Editing a minibinder against a short-chain dehydrogenase/reductase

The target, an Actinomycetes oxidoreductase of this family, or possibly one domain of it: MRDLVTAAGDVDILVNNAGIWSTPEPTEQISEATLWASYWANVIAPFLLTGALAPRMARRGHGAIVNIGSITGFIGGDKSALYNSTKAAVHSLTKSWAAEYGPAGVRVNAVAPGPIATERAAESADHVAPVLARIPSRRMSTPDEVAAAVLFLASDEAANIHGAVLSVDGGWAAT

The starting binder, 66 residues long: MSRDYDAEVTDDGFVIRIRDGRIILSQTRYDPETGALELIVNDPDGRRERIRLFPDGRTEVEEIED

The binder's third strand pairs with the target's strand at Ile13 to Val15. On one side, binder strands 1 and 2 meet the target's Pro143, Val146 and Leu151. On the other, strands 4 to 6 cover a helical surface including the target's Leu4, Trp40, Ala41, Ala45 and Leu49.

All structures and binding outcomes here are predictions, with no experimental affinities behind them. Each candidate carries two binder edits and is compared with the reference, the best design so far.

Applied to the starting reference, methionine in place of Ile23 with glutamine in place of Ser26 is predicted to be binding-neutral. Both sit on strand 3. Met23 loses packing on the target's Val11 but stays paired with its Asp12 and Ile13 through the backbone, while Gln26 rests more fully on target Val15.

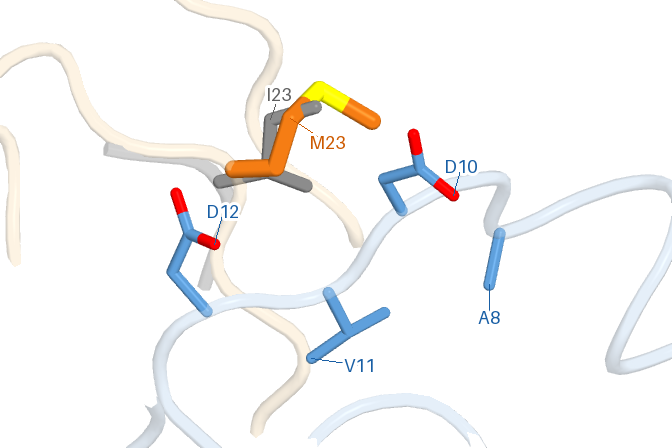
Methionine in place of Ile23 near target Asp10, Val11 and Asp12, with the old side chain gray, the new one orange and target residues blue. These views use one predicted model apiece and draw its polar contacts as dashes; some don't hold up in repeat predictions, and the text doesn't count them.

The candidate with phenylalanine in place of Leu53 and glycine in place of Pro55 is modelled as a seemingly weaker binder. On strand 5, the new ring keeps the target's Met1 and Trp40 but trades its Leu49 for Leu48. In the following loop, glycine nearly loses the contact proline made with Trp40. Either change could loosen this hydrophobic patch.

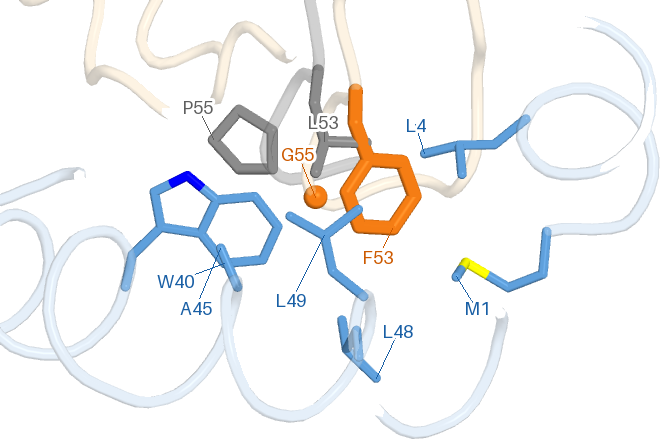
Phenylalanine in place of Leu53 and glycine in place of Pro55, with target Met1, Trp40, Leu48 and Leu49.

With leucine in place of Ile23 and lysine in place of Glu49, computed affinity about matches the reference. Leu23 keeps the strand pairing and adds target Gly9 to its neighbors. Lys49, on strand 5, hydrogen-bonds to the backbone of target Ala7, which glutamate only grazed, with no net benefit.

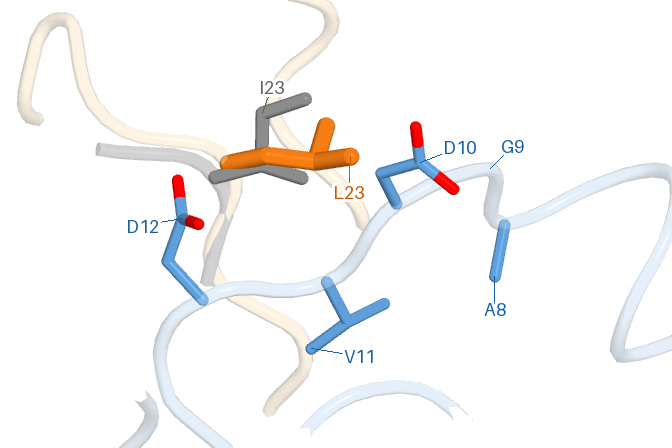
Leucine in place of Ile23, with target Gly9 to Asp12.

Alanine in place of Leu37 with tyrosine in place of Pro55 is evaluated next, and the prediction is strongly unfavorable. Leu37, on strand 4, covered the target's Trp40, Ala41 and Ala45; alanine reaches only Trp40, probably leaving a hollow. Tyr55 contacts Trp40 as proline did, and part of the strand 3 pairing is lost.

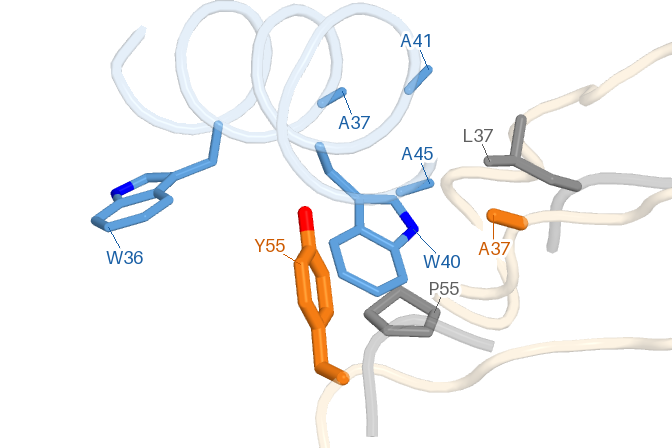
Alanine in place of Leu37 and tyrosine in place of Pro55, with target Trp40, Ala41 and Ala45.

From what the model says, leucine in place of Ile24 with glutamine in place of Ser26 likely enhances binding. Isoleucine packed on target Ile13; leucine, branching farther from the backbone, also reaches Val15. Gln26 only brushes Val15, as serine did, so leucine is the more plausible contributor. Although binder Arg22 loses its salt bridge to target Asp156, this candidate becomes the reference.

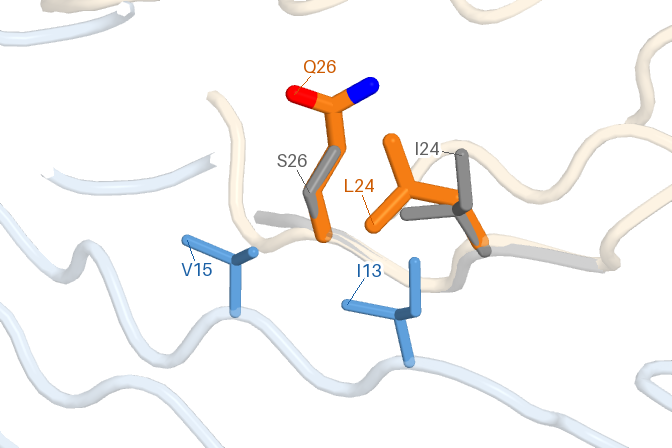
Leucine in place of Ile24 and glutamine in place of Ser26, with target Ile13 and Val15.

Applied to this reference, leucine in place of Asp12 with aspartate in place of Leu37 is predicted to disfavor binding severely. The model cannot place the binder reliably, so the new contacts are unknown. Binder Asp12, in a loop, had little contact to lose, but Leu37 lay against target Ala41 and Ala45, where burying a charge would be costly.

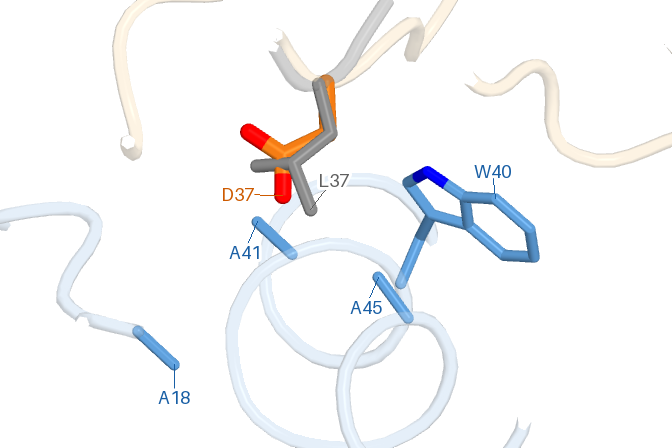
Aspartate in place of Leu37, with target Trp40, Ala41 and Ala45.

Modelled with the target, the candidate with methionine in place of Leu53 and leucine in place of Phe54 appears to bind more weakly. Methionine keeps leucine's partners and adds target Ala45 and Leu48, while position 54, also on strand 5, stays marginal. Binder Tyr30 loses target Ala41 and Ile23 loses a hydrogen bond, but the contacts give no clear explanation.

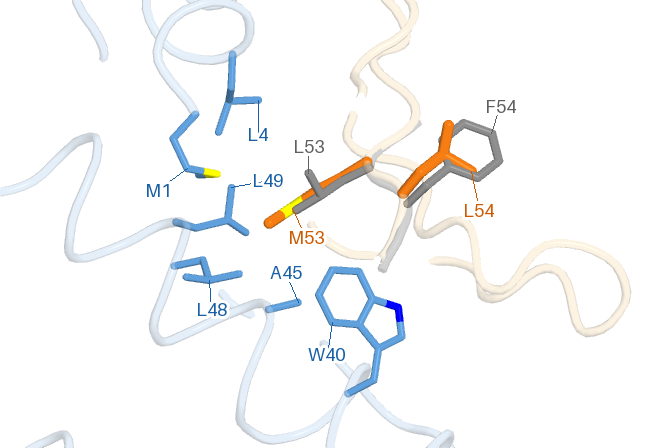
Methionine in place of Leu53 and leucine in place of Phe54, with target Met1, Trp40, Ala45, Leu48 and Leu49.

With phenylalanine in place of Leu25 and asparagine in place of Leu53, predicted affinity falls far below the reference. Leu25, on strand 3, packed on target Val11 and Leu14 and paired with Ile13 and Val15. Phenylalanine loses that pairing and lies on Val15 and Asn17 as the binder shifts. Polar Asn53 leaves the target's Met1, Trp40 and Leu49 for Leu4, so both edits disturb hydrophobic contacts.

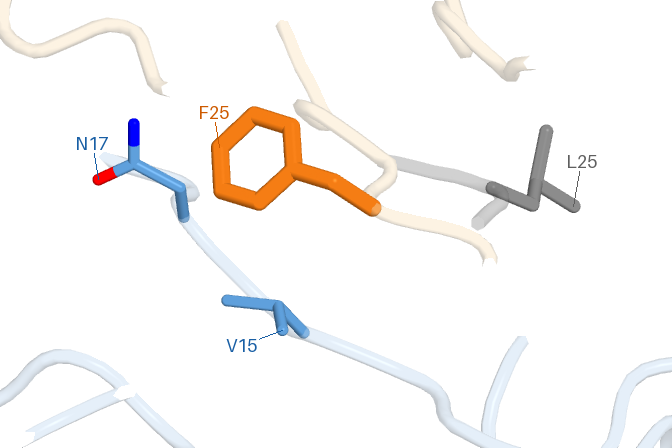
Phenylalanine in place of Leu25 near target Val15 and Asn17, with the old binder laid onto the new pose.

For leucine in place of Arg22 with arginine in place of Glu49, the computed call is unfavorable. In the loop before strand 3, leucine still packs on target Asp12 and Ile13 but cannot make arginine's hydrogen bond to the backbone of target Ala154. Arg49 bonds to the backbone of target Ala7, apparently without compensating.

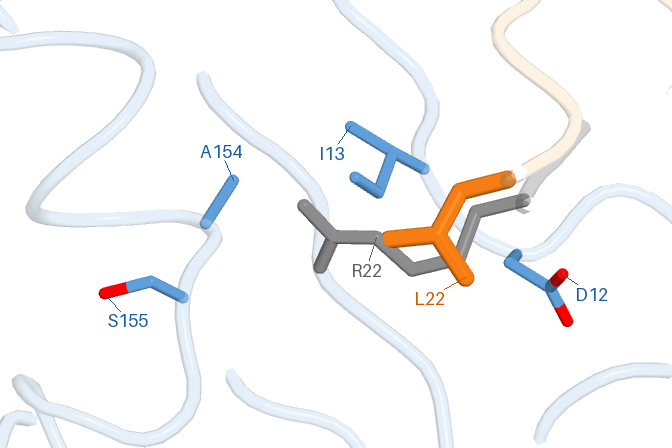
Leucine in place of Arg22, with target Asp12, Ile13 and Ala154.

According to the model, tryptophan in place of both Gln26 and Gln27 likely diminishes binding greatly. Trp26 packs on target Val15, and Trp27 spreads from the target's Asn16 to its Leu49. However, the hydrogen bonds from Gln27 to the backbone of target Val15, Asn17 and Ala18 disappear, suggesting that the bulk disrupts this part of strand 3.

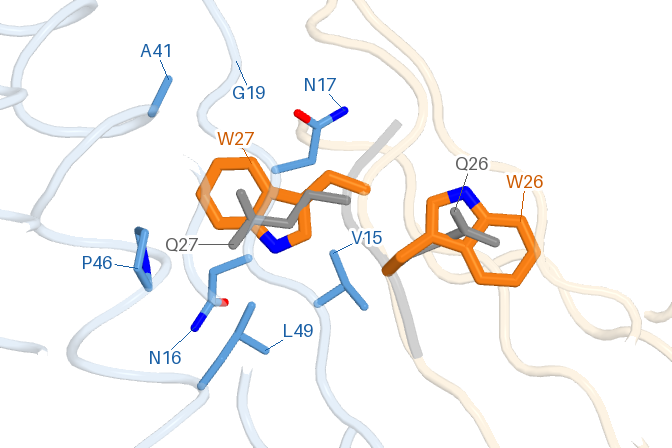
Tryptophan in place of Gln26 and Gln27, with target Val15, Asn16, Asn17, Pro46 and Leu49.

Applied to the reference, tyrosine in place of Phe14 with glutamine in place of Leu25 is predicted to disfavor binding strongly. On strand 2, tyrosine keeps target Val146, gives up Pro143 and meets Asn17 and Ile68. Polar Gln25 loses leucine's packing and backbone pairing, and the binder shifts. The earlier edit at 25 also came with a shift, which points toward that position.

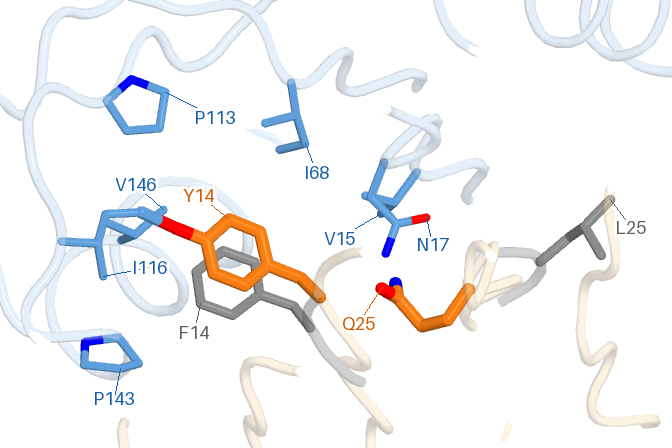
Tyrosine in place of Phe14 and glutamine in place of Leu25, with target Val15, Asn17, Ile68 and Val146.

The candidate with glutamine in place of Leu24 and valine in place of Pro55 is seemingly weaker in the model. Glutamine trades packing on target Ile13 and Val15 for contact with Val11 and Asp12 and hydrogen bonds to the target backbone. Val55 keeps target Trp40, while binder Phe14 loses target Pro143 and Val146. The polar gains appear not to repay the lost hydrophobic cover.

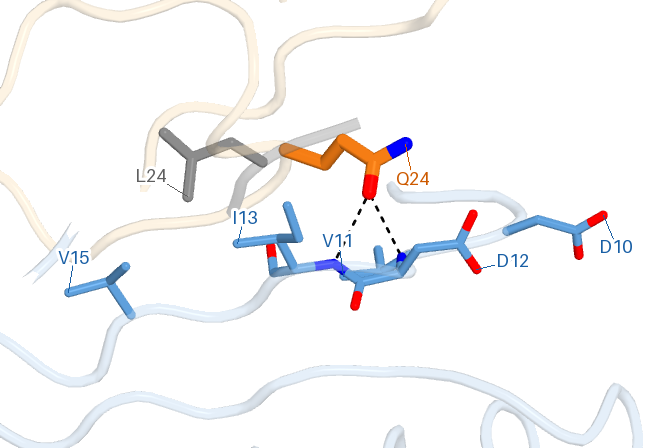
Glutamine in place of Leu24, with target Val11, Asp12, Ile13 and Val15.

With alanine in place of Gln27 and valine in place of Leu37, predicted affinity rises above the reference. Ala27 pairs backbone to backbone with target Asn17 and Ala18 as well as Val15, so a small side chain may let the strands close up. Val37 keeps target Ala41 and Ala45 and restores contact with Trp40. The credit cannot be divided, and both edits enter the reference.

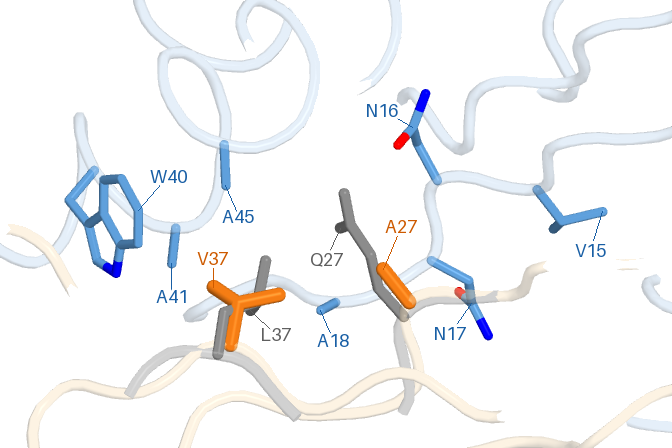
Alanine in place of Gln27 and valine in place of Leu37, with target Val15 to Ala18, Trp40, Ala41 and Ala45.

For glutamate in place of Phe14 with serine in place of Gln26, the computed call is neutral. Glutamate gives up packing on target Val146 and Ala147 but hydrogen-bonds to Asn17, and Ser26 draws back from target Val15. A new salt bridge between binder Arg3 and target Glu157 may help offset the losses.

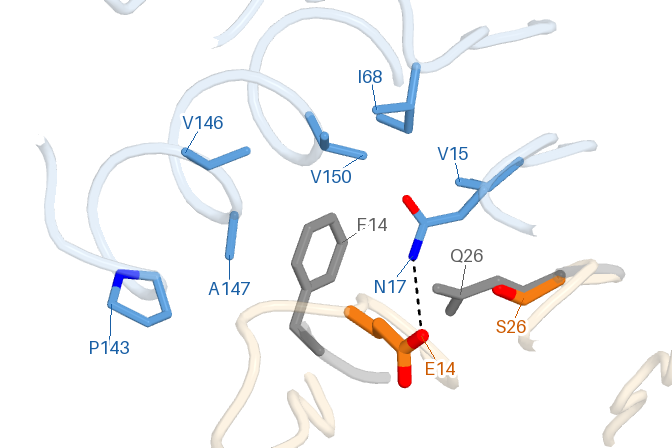
Glutamate in place of Phe14 and serine in place of Gln26, with target Val15, Asn17, Val146 and Ala147.

From what the model says, leucine in place of Phe14 with isoleucine in place of Leu24 likely diminishes binding. Leu14 keeps target Ala147 and exchanges Asn17 and Val146 for Val150. Ile24 again reaches only target Ile13. Since losing the ring at 14 was just tolerated, the missing Val15 contact is a reasonable suspect.

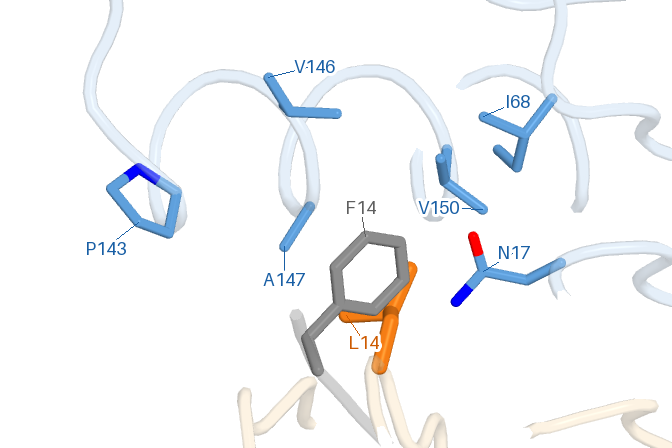
Leucine in place of Phe14, with target Asn17, Val146, Ala147 and Val150.

Applied to the reference, lysine in place of Ile23 with tyrosine in place of Thr28 is computed to be binding-neutral. Lysine loses packing on target Asp10, keeps the strand pairing and hydrogen-bonds to the backbone of target Ala8. Farther along strand 3, tyrosine only skims target Asn17 and Ala18, as threonine did. Position 23 seems to work mainly through its backbone.

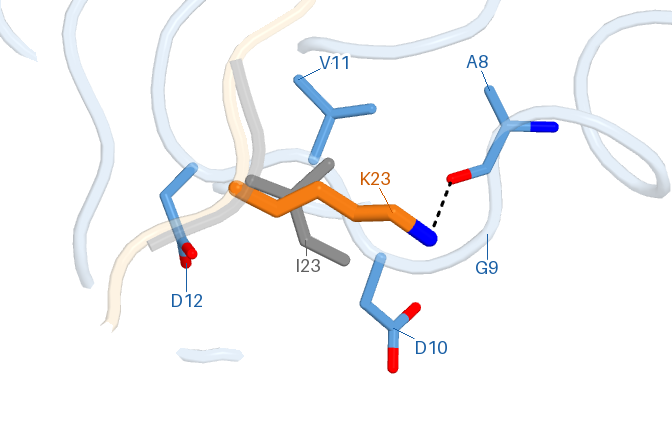
Lysine in place of Ile23, with target Ala8 to Asp12.

The candidate with isoleucine in place of both Asp12 and Pro55 is seemingly no different as a modelled binder. Ile12 makes only a glancing contact with target Arg120, where aspartate had no steady partner. Ile55 takes over proline's packing on target Trp40, so proline itself appears dispensable.

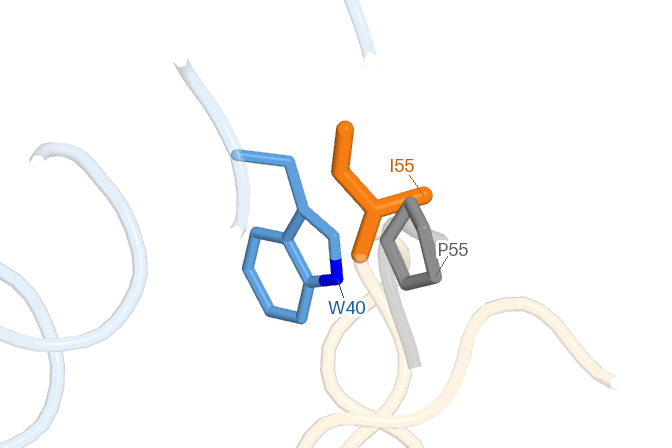
Isoleucine in place of Pro55, with target Trp40.

With valine in place of Ala7 and arginine in place of Asp43, predicted affinity increases over the reference. On strand 1, valine packs on target Asp144 and Ala147, which alanine scarcely reached. On strand 4, arginine hydrogen-bonds to the backbone of the target's Ala7, where aspartate had no steady contact. Similar bonds from position 49 came with no gain, hinting at valine, though neither edit is tested alone. Both are kept.

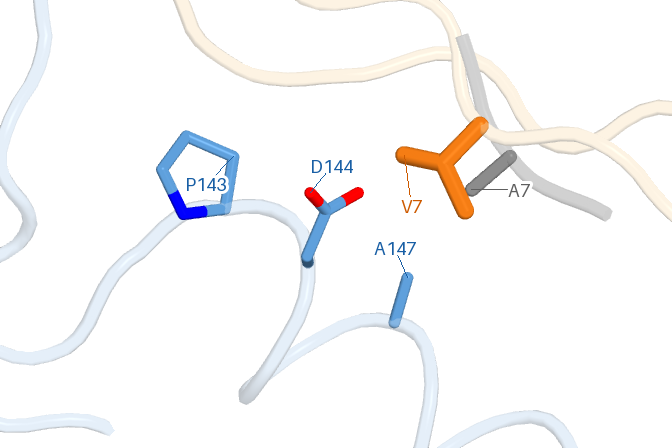
Valine in place of Ala7, with target Pro143, Asp144 and Ala147.

That candidate is the best overall, predicted to bind far better than the start through a confidently modelled interface. Its new residues are Val7, Leu24, Gln26, Ala27, Val37 and Arg43.

The final sequence: MSRDYDVEVTDDGFVIRIRDGRILLQATRYDPETGAVELIVNRPDGRRERIRLFPDGRTEVEEIED

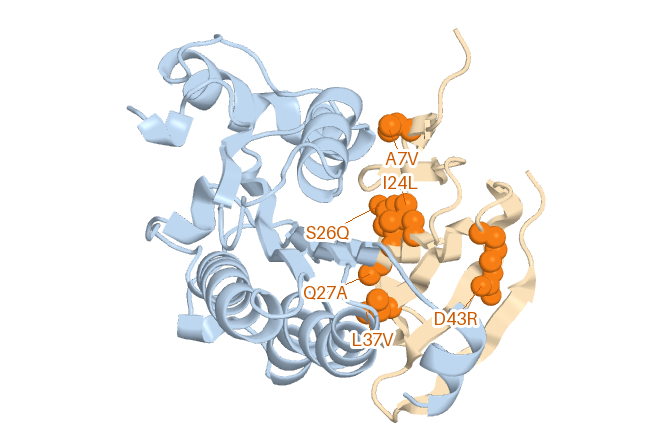
The whole final complex, with the target pale blue, the binder pale orange and side chains that differ from the start as orange spheres.

The predictions favor a binder whose positions 23 to 27 pair with the target's backbone from Asp12 to Ala18. They favor leucine at 24 over target Ile13 and Val15, leucine at 25 against target Val11 and Leu14, and a small residue at 27. Position 23 accepts varied side chains.

On the target's Trp40 side, they favor a medium aliphatic residue such as valine at 37, leucine at 53 and a nonpolar contact at 55. On the other side, binder Val7, Phe14 and Ile16 cover the helix around target Ala147, although 14 can be polar. At the edges, the favored design has Arg22 and Arg43 bonding to the target backbone.

The predictions argue against polar residues at 24, 25, 37 or 53, aromatic rings at 25, 27 or 53, and shrinking 37 to alanine, though each was tried alongside another edit. Above all, they argue against gaining side-chain contact at the expense of the strand pairing.